Interviewer: The target is a response regulator from Cyanobacteriota, with this sequence: MFSSQVKPQAKRILVIDDTQDNLHLLEAVLVEEGYVVDVASNGKAGLTMIEASPPDLVLLDAMMPGMDGYEVTRRIRQNKKLPFIPIILITAYVEADIPEGLNLGANDFLRKPIDYDELMARIKAFLRLKDTMSHTV

The starting design is an 82-residue minibinder: MTLKEEFKKTLREIADDIRELIKSKEKLKEIDKIVEEAEKEIDRLYAEYGHDLENEEDYKKLQNLFYQFLNRSFREMFKLLR

Folding the sequences together gives this model.
């Protein structure tokens, strides 16, 4: 009979960014921190992956050709079949774009260039919040 | 642990992680104020909506209210990192 010892499962992060260098760098730093990482090079591919196997958190570039990160956020939040998925939008833009993304349901914004200590703190925070949302009576 | 105690614990744990990235005493005092206000709002929401948490819909409604408020609180704290 298999031992019933509880083991933590690695959290799954999906990174959506149209820039291959960003995808490779983010994947490498997140894997080093112990996360399981999937990558998507555009918004449509990201949404397909989310619908097939919802990740624990999405890192999402705000400005992408075609479907941008704001549209991806809206579609995730409008899809009532999906669980709560924290979303961090990554942007080069100044504060003028932040209120629009927050109205669409993003959890937070991270400004480029990415400070990886700051990134890790945000990921840890919103994964803890997601875990608390999963608790029942 | 009650639902409100779980969210207060999460609030405090996240605030502690954010404090470790801040050197400014003025910004640390701002974190303390945000945490205090968030704990008061958790208490208020629990008092208003926490009457029948054996009902799944009421439980999820309160979870969502806590989530939405704490999400805003964390955004305020993260702004202090810039």
């Amino acid at each position: 009979m298999f031992s019933s010892q509880v083991k933590p499962q690695a959290k799954r992060i999906l990174v959506i960014d149209d820039t291959q260098d960003n995808l490779h760098l983010l994947e490498a730093v997140l894997v080093e921190e112990g996360y399981v990482v999937d990558v998507a090079s555009n918004g449509k591919a990201g949404l397909t992956m989310i619908e097939a196997s919802p990740p624990d958190l999405v890192l999402l570039d705000a400005m992408m050709p075609g479907m941008d990160g704001y549209e991806v956020t809206r579609r995730i939040r409008q899809n009532k079949k999906l669980p709560f998925i924290p979303i961090i939008l990554i942007t080069a833009y100044v504060e003028a774009d932040i209120p629009e993304g927050l109205n669409l349901g993003a959890n937070d914004f991270l400004r480029k260039p990415i400070d990886y200590d700051e990134l890790m703190a945000r990921i840890k925070a919103f994964l803890r919040l997601k875990d608390t949302m999963s608790h029942t009576v | 642990m009650t639902l409100k105690e779980e969210f207060k614990k999460t609030l405090r744990e996240i605030a502690d992680d954010i404090r470790e990235l801040i050197k400014s005493k003025e910004k640390l005092k701002e974190i303390d104020k945000i945490v205090e206000e968030a704990e008061k709002e958790i208490d208020r929401l629990y008092a208003e909506y926490g009457h029948d948490l054996e009902n799944e819909e009421d439980y999820k409604k309160l979870q969502n209210l806590f989530y939405q408020f704490l999400n805003r609180s964390f955004r305020e704290m993260f702004k202090l990192l810039r």

Where do they meet?

Designer: The binder's first and third helices lie against the target helix that runs through K124, A125, F126, R128, L129 and M133, a mix of hydrophobic and positively charged residues. The binder also reaches target N107 and D108, and the tail from H135 to V137. All the structures and binding effects here are computed, and none is measured.

Interviewer: Take N64D. Binder N64, on helix 3, only grazes target M133. How does that mutation look for binding?

Designer: Unremarkable, with predicted binding essentially unchanged. The aspartate also grazes M133, while binder Y59 loses contact with target H135. Position 64 probably sits too near the rim for the new charge to matter. The starting sequence remains the working design.

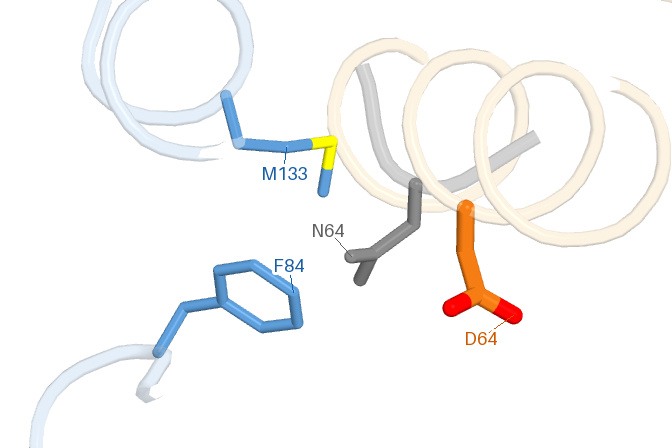
N64D near target F84 and M133, with the old side chain in gray, the new one in orange and target residues in blue. Here and below, any dashes link polar atoms that lie close in one sampled model; only those that persist from model to model count as bonds in the text.

Interviewer: On helix 3, Y59 rests against target H135, T136 and V137, while Q63 touches M133 and hydrogen-bonds to the backbone of M133 and H135. Can I order Y59S with Q63L without worrying about losing binding?

Designer: No, binding is predicted to drop. Serine makes no lasting contact, and leucine only brushes M133 and T136. Binder L70 gains contact with target L129, but the looser hold on the tail probably outweighs that. Neither mutation can be blamed individually, and both are set aside.

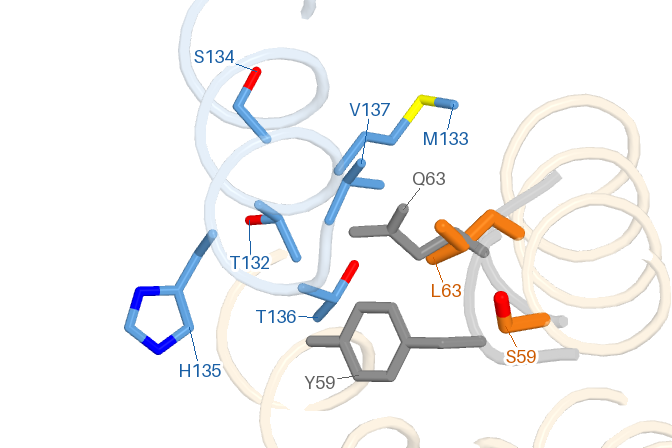
Y59S and Q63L beside the target segment from T132 to V137.

Interviewer: Binder E41, on helix 2, has no stable contact with the target, and N64 just skims M133. Should E41Q with N64M be avoided?

Designer: Not necessarily; the pair is predicted to be neutral. Glutamine finds no partner, and methionine still only skims M133, so its hydrophobic side chain seems to gain little burial. The working design stays as it is.

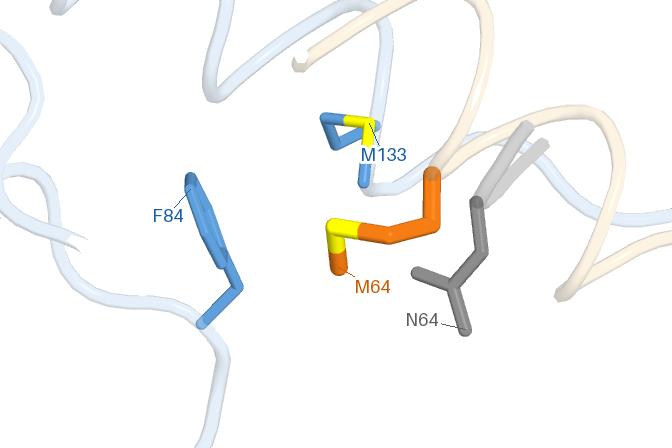
N64M with target F84 and M133.

Interviewer: E13, on helix 1, lies against target R128 and forms a salt bridge with it. Should a variant combining E13Y with N64I, at that rim position, bind worse than the working design?

Designer: No, it is expected to bind about the same, and it isn't adopted. Tyrosine lies against R128 without the salt bridge, and isoleucine hardly reaches M133. Binder L70 gains target L129, while Y59 and Q63 lose some tail contacts. An aromatic ring against arginine may partly replace the charge pair.

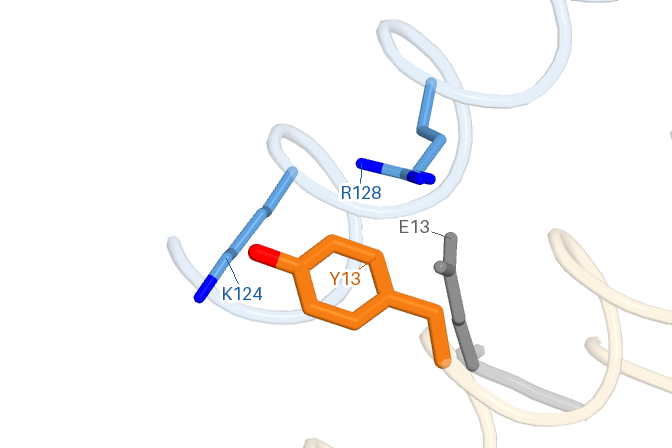
E13Y with target K124 and R128.

Interviewer: I14, on helix 1, sits against target A125 and R128. How does I14V fare?

Designer: It fares better in the prediction, so V14 joins the working design. Valine keeps both contacts with one carbon fewer. Binder F74 now reaches A125 and L70 reaches L129, although T10 loses L129. Binder R82 also no longer sits near the like-charged target R111. A smaller side chain plausibly lets the helices settle more snugly around A125.

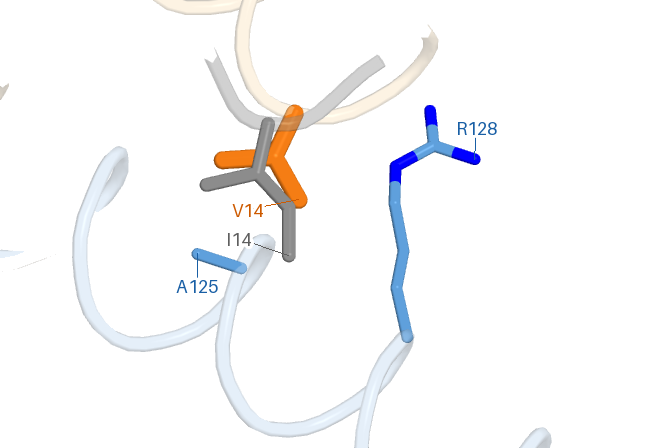
I14V with target A125 and R128.

Interviewer: F78, on helix 3, nestles among target A121, R122, A125 and F126. Does F78W make the binder stickier?

Designer: No, it is predicted to be far less sticky, so F78 stays. Tryptophan keeps those neighbours and adds E118. Amid other shifts, binder L81 loses E118, and N71 gains F126 but loses a hydrogen bond to N107. The larger ring may disturb the seating of helix 3 even while touching more of the target.

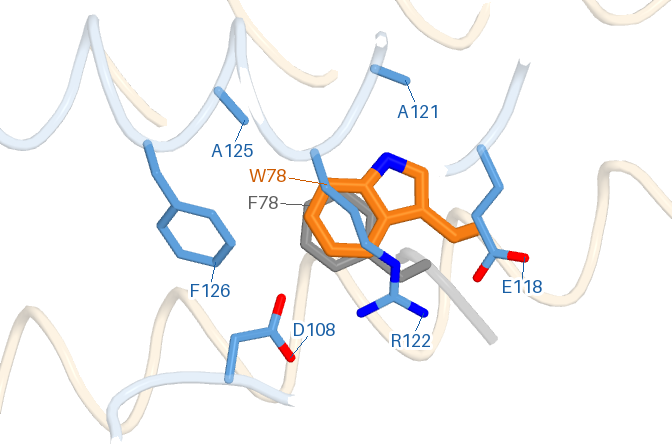
F78W with target E118, A121, R122, A125 and F126.

Interviewer: T10, on helix 1, touches target R128 and hydrogen-bonds to T132. L70, on helix 3, touches L129. How does T10Y with L70I look?

Designer: Very poor; modelled binding deteriorates sharply, and neither is kept. Tyrosine contacts R128 and L129 and trades the T132 bond for one to the A125 backbone. Isoleucine loses L129. Binder R75 gains a salt bridge to target E95, but F7 loses L129 and M133, and V14 loses R128. Tyrosine may crowd its neighbours, though L70I could share the blame.

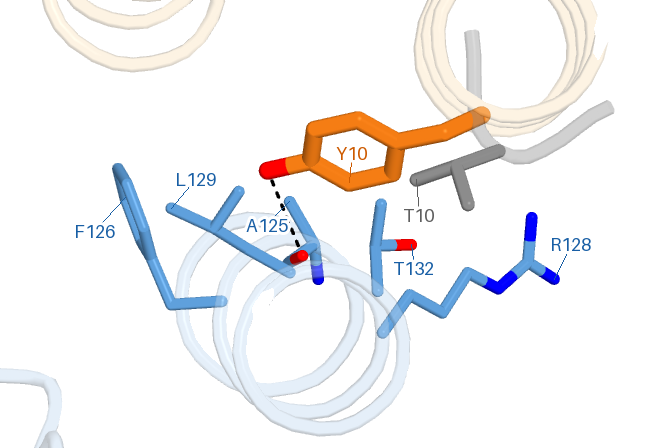
T10Y with target A125, R128, L129 and T132.

Interviewer: E6, on helix 1, now only brushes target T132 and T136. Y67, on helix 3, contacts F84, L129 and M133 and hydrogen-bonds to N107. Can I order E6M with Y67A without losing binding?

Designer: Yes, binding is expected to improve, and both enter the working design. Methionine rests on target H135, and alanine still touches L129 and M133. Binder N71 gains contact with F126, and R75 forms a salt bridge with D108. Removing the bulky ring may let helix 3 sit better, but the two contributions aren't separated.

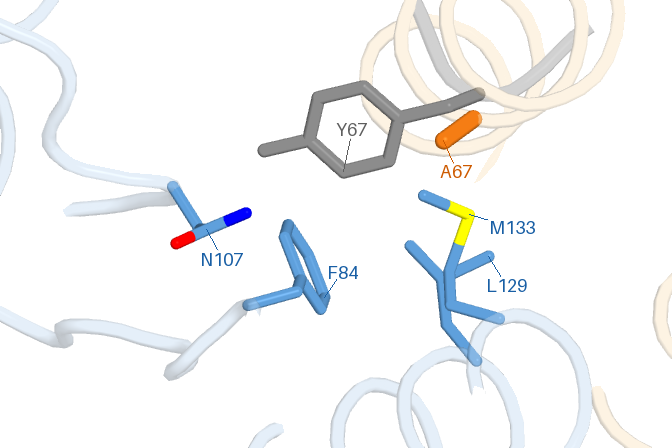
Y67A with target F84, N107, L129 and M133.

Interviewer: N71, on helix 3, hydrogen-bonds to both the backbone and side chain of target N107, and touches F126. Should N71F be avoided?

Designer: Yes, predicted binding drops, so N71 stays. Phenylalanine contacts target F84, N107, F126 and L129, but its ring cannot make those hydrogen bonds. Binder R75 also swaps its D108 salt bridge for a bond to the N107 backbone. The added hydrophobic contact apparently doesn't repay the polar losses.

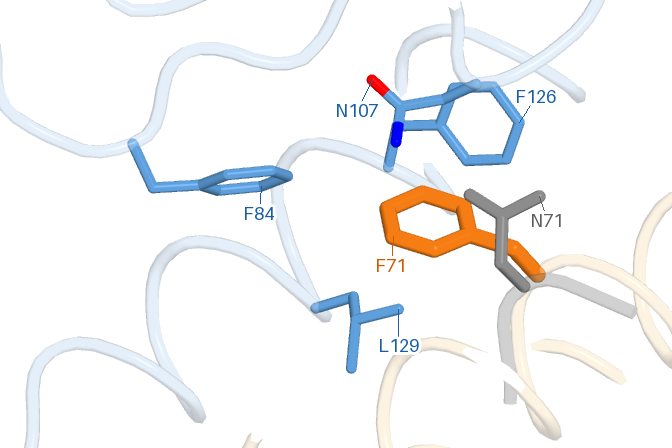
N71F with target F84, N107, F126 and L129.

Interviewer: Binder M6 leans on target H135. Should the M6R variant bind worse than the working design?

Designer: Yes, it is computed to bind worse, and isn't kept. Arginine still touches H135, but binder N71 loses its N107 backbone bond and F126 contact, and R75 loses its salt bridge. A positive charge may be unwelcome near this basic target helix, though the local contacts don't explain the distant changes.

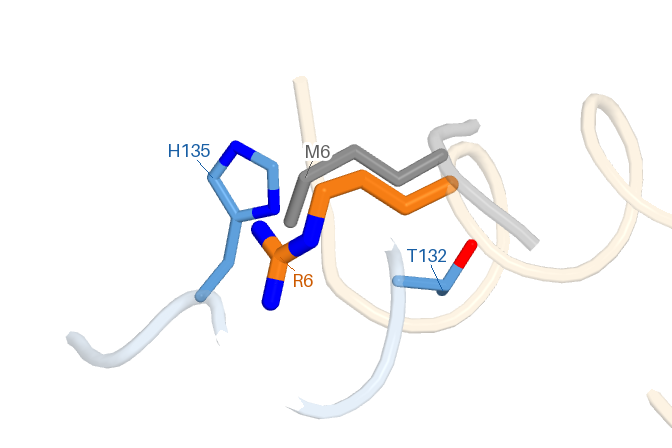
M6R with target T132 and H135.

Interviewer: With M6 on target H135 and Y59 on T136 and V137, how does the M6T and Y59A variant fare?

Designer: About equally, by prediction, so the working design is unchanged. Threonine only grazes T132, and alanine has no lasting contact. Binder Q63 loses its H135 backbone bond but keeps the one to M133, and F78 gains target D108. These contacts with the tail seem dispensable here, which hints that Q63L matters in the earlier pair with Y59S.

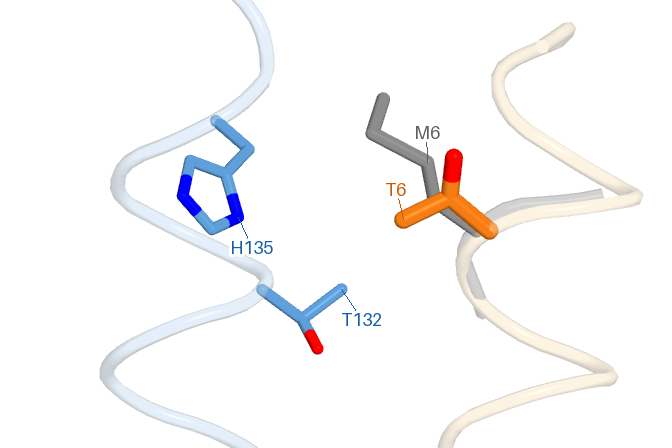
M6T with target T132 and H135.

Interviewer: Binder Q63 touches target M133 and bonds to the backbone there and at H135. Does Q63R make the binder stickier?

Designer: No, it is modelled as about equally sticky, and Q63 stays. Arginine lies against M133 and T136 and bonds to the T136 backbone. Binder L3, M6 and Y59 also gain interactions with T136, while A67 loses L129. One way of holding the target backbone seems to substitute for another.

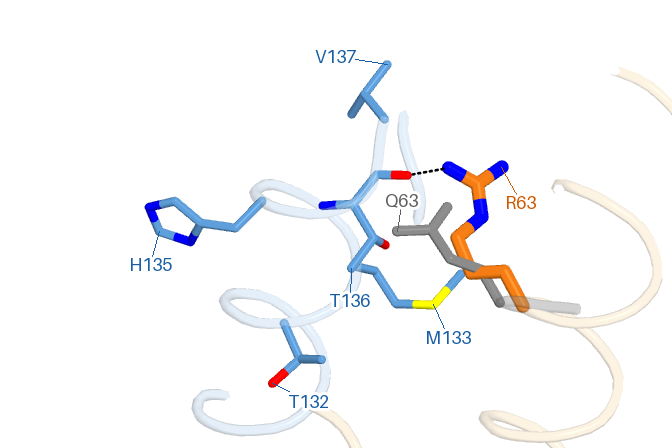
Q63R with target M133, H135, T136 and V137.

Interviewer: E56, early in helix 3, hardly reaches target V137. How does E56P look?

Designer: Unremarkable, with little change in predicted binding, so it isn't carried forward. Proline makes the same marginal contact. It often disrupts helices, but is usually easier to accommodate near their beginning, which may apply here.

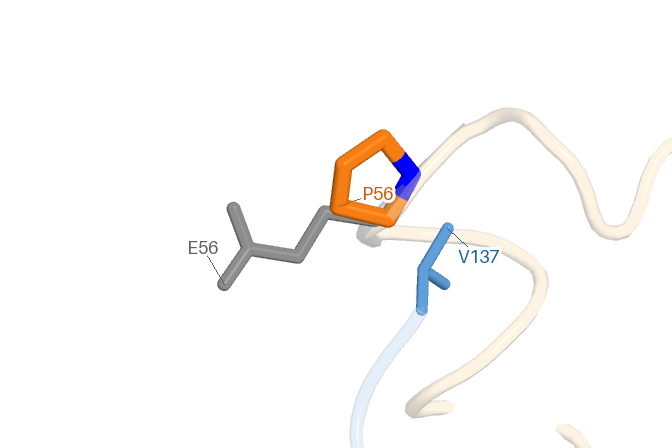
E56P with target V137.

Interviewer: D17, on helix 1, touches target K124 and forms salt bridges with K124 and R128. Y59 rests on T136 and V137. Can I safely order D17Q with Y59L?

Designer: No, predicted binding falls steeply, and both are dropped. Glutamine makes only a hydrogen bond to R128, and leucine has no stable contact. Binder V14 loses R128, and Q63 loses its backbone bonds. Since the variant containing Y59A holds steady, I suspect the missing negative charge at 17, though this pair doesn't isolate it.

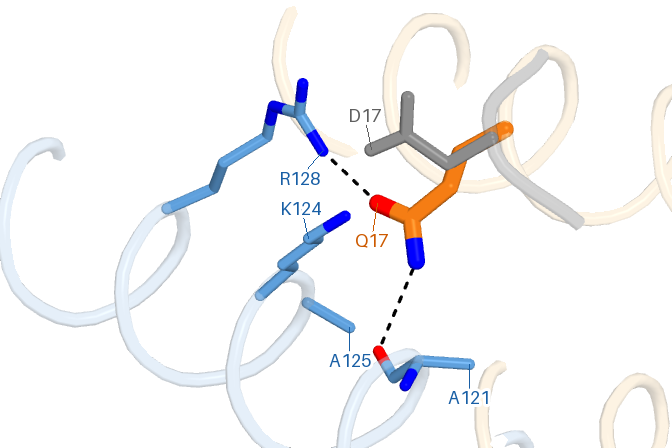
D17Q with target A121, K124, A125 and R128.

Interviewer: On helix 3, F69 has no regular target contact, while N71 bonds to N107 and touches F126. Should F69V with N71L be avoided?

Designer: Yes, binding is expected to weaken, so neither is kept. Valine doesn't engage the target either. Leucine touches F126 and L129 but gives up the N107 bonds, and binder R75 loses its hold on D108. Those polar losses are a plausible cause, although F69V could also affect the binder's own packing.

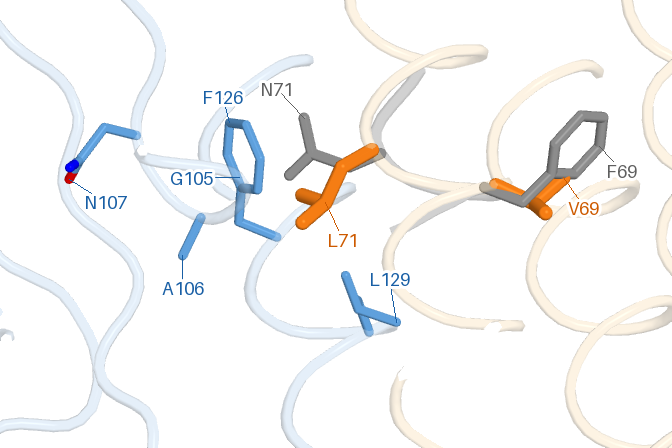
F69V and N71L with target N107, F126 and L129.

Interviewer: What about N71L alone, replacing that same partner of target N107? Should it bind worse than the working design?

Designer: Yes, it too is predicted to bind worse, so the penalty doesn't require F69V. Leucine again touches F126 and L129 without bonding to N107. Binder L21 gains target D117, and R75 gains a salt bridge to E95 but no longer lies against D108. Together with N71F, this suggests that the position needs hydrogen bonding. N71 stays.

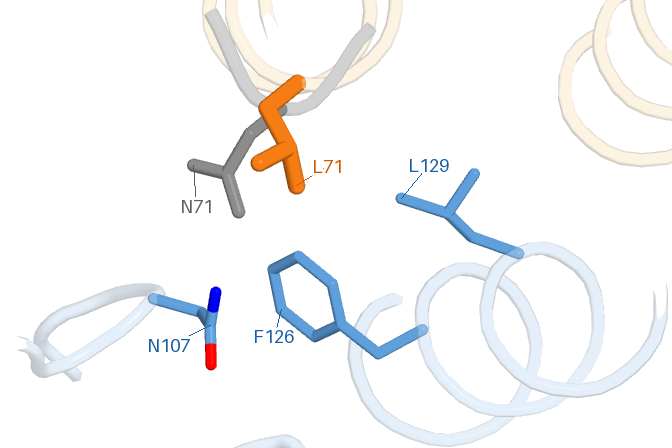
N71L with target N107, F126 and L129.

Interviewer: Back at binder M6, against target H135, how does M6I fare?

Designer: About equally in the modelling, so M6 remains. Isoleucine only skims T132, and binder F7 loses target L129. As with threonine, giving up the H135 contact seems to cost little, so methionine itself is probably not essential.

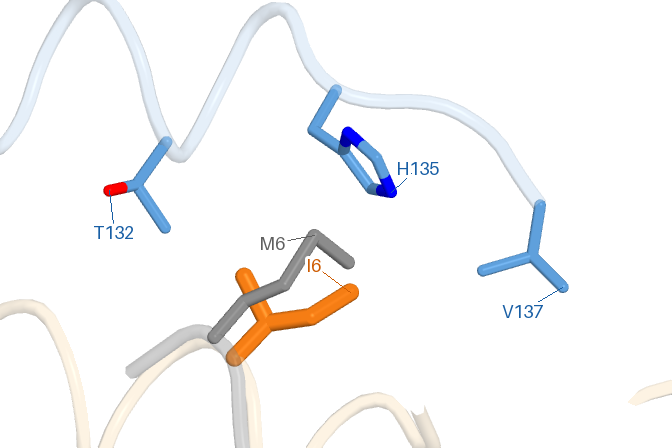
M6I with target T132, H135 and V137.

Interviewer: Binder V14 fits against target A125 and R128. Does V14Y make the binder stickier?

Designer: No, much less sticky by prediction, so V14 stays. Tyrosine keeps A125 but loses R128. Binder F74 loses L129, and N71 loses F126 and its N107 backbone bond. A large ring probably wedges the surfaces apart, which fits valine also outperforming isoleucine here.

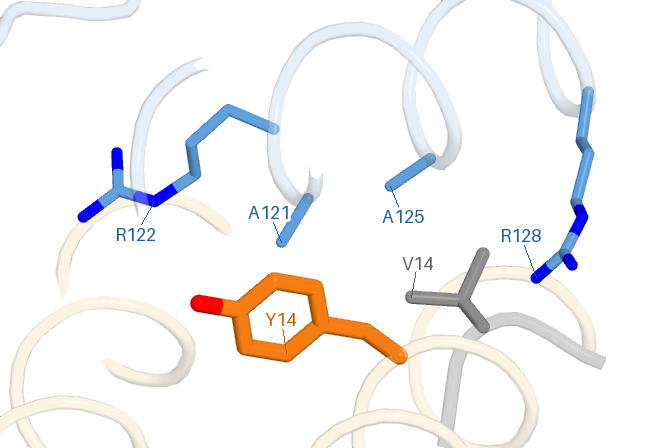
V14Y with target A121, R122, A125 and R128.

Interviewer: E54, in the binder loop before helix 3, just brushes target V137. How does E54D look?

Designer: Unremarkable; computed binding is about the same, and it isn't adopted. The shorter aspartate keeps the charge and has no persistent target contact, suggesting that the light touch on V137 adds little.

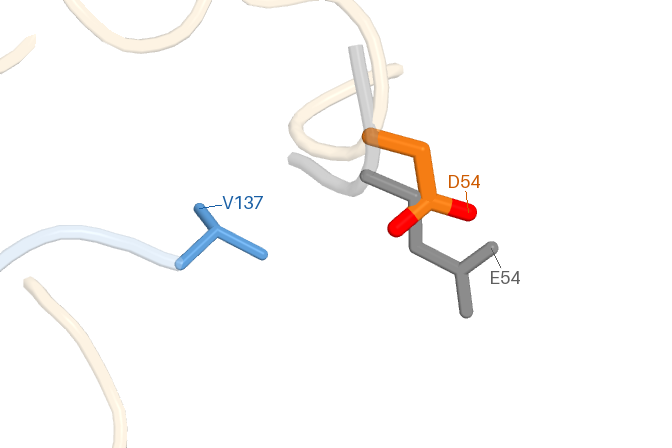
E54D with target V137.

Interviewer: Which design comes out best overall?

Designer: The one carrying E6M, I14V and Y67A: MTLKEMFKKTLREVADDIRELIKSKEKLKEIDKIVEEAEKEIDRLYAEYGHDLENEEDYKKLQNLFAQFLNRSFREMFKLLR

It is predicted to bind far better than the start, and its interface is modelled with confidence.

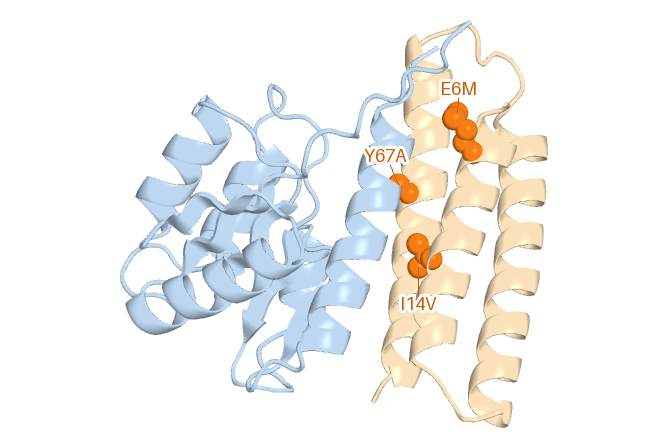
The whole final complex, with the target in pale blue, the binder in pale orange and the side chains that differ from the start as orange spheres.

Interviewer: So what does this target want from a binder?

Designer: The predictions favor a closely fitted hydrophobic face, with binder F7, V14, A67, L70, F74 and F78 covering the target helix around A125, F126, L129 and M133. They prefer a small side chain at 14 and phenylalanine over tryptophan at 78. Small residues at 10 and 67 also look suitable, though that evidence comes from paired mutations.

Around that face, they favor polar partners: asparagine at 71 for target N107, probably an acid at 17 for K124 and R128, and glutamine or arginine at 63 to bond to the target backbone. Binder R75 pairs with target D108, though no variant mutates it. Positions 13, 41, 54, 56 and 64 tolerate the substitutions tried, 59 can accept alanine, and 6 accepts several uncharged residues. The predictions argue against extra bulk in the centre, hydrophobic replacements at 71 and arginine at 6.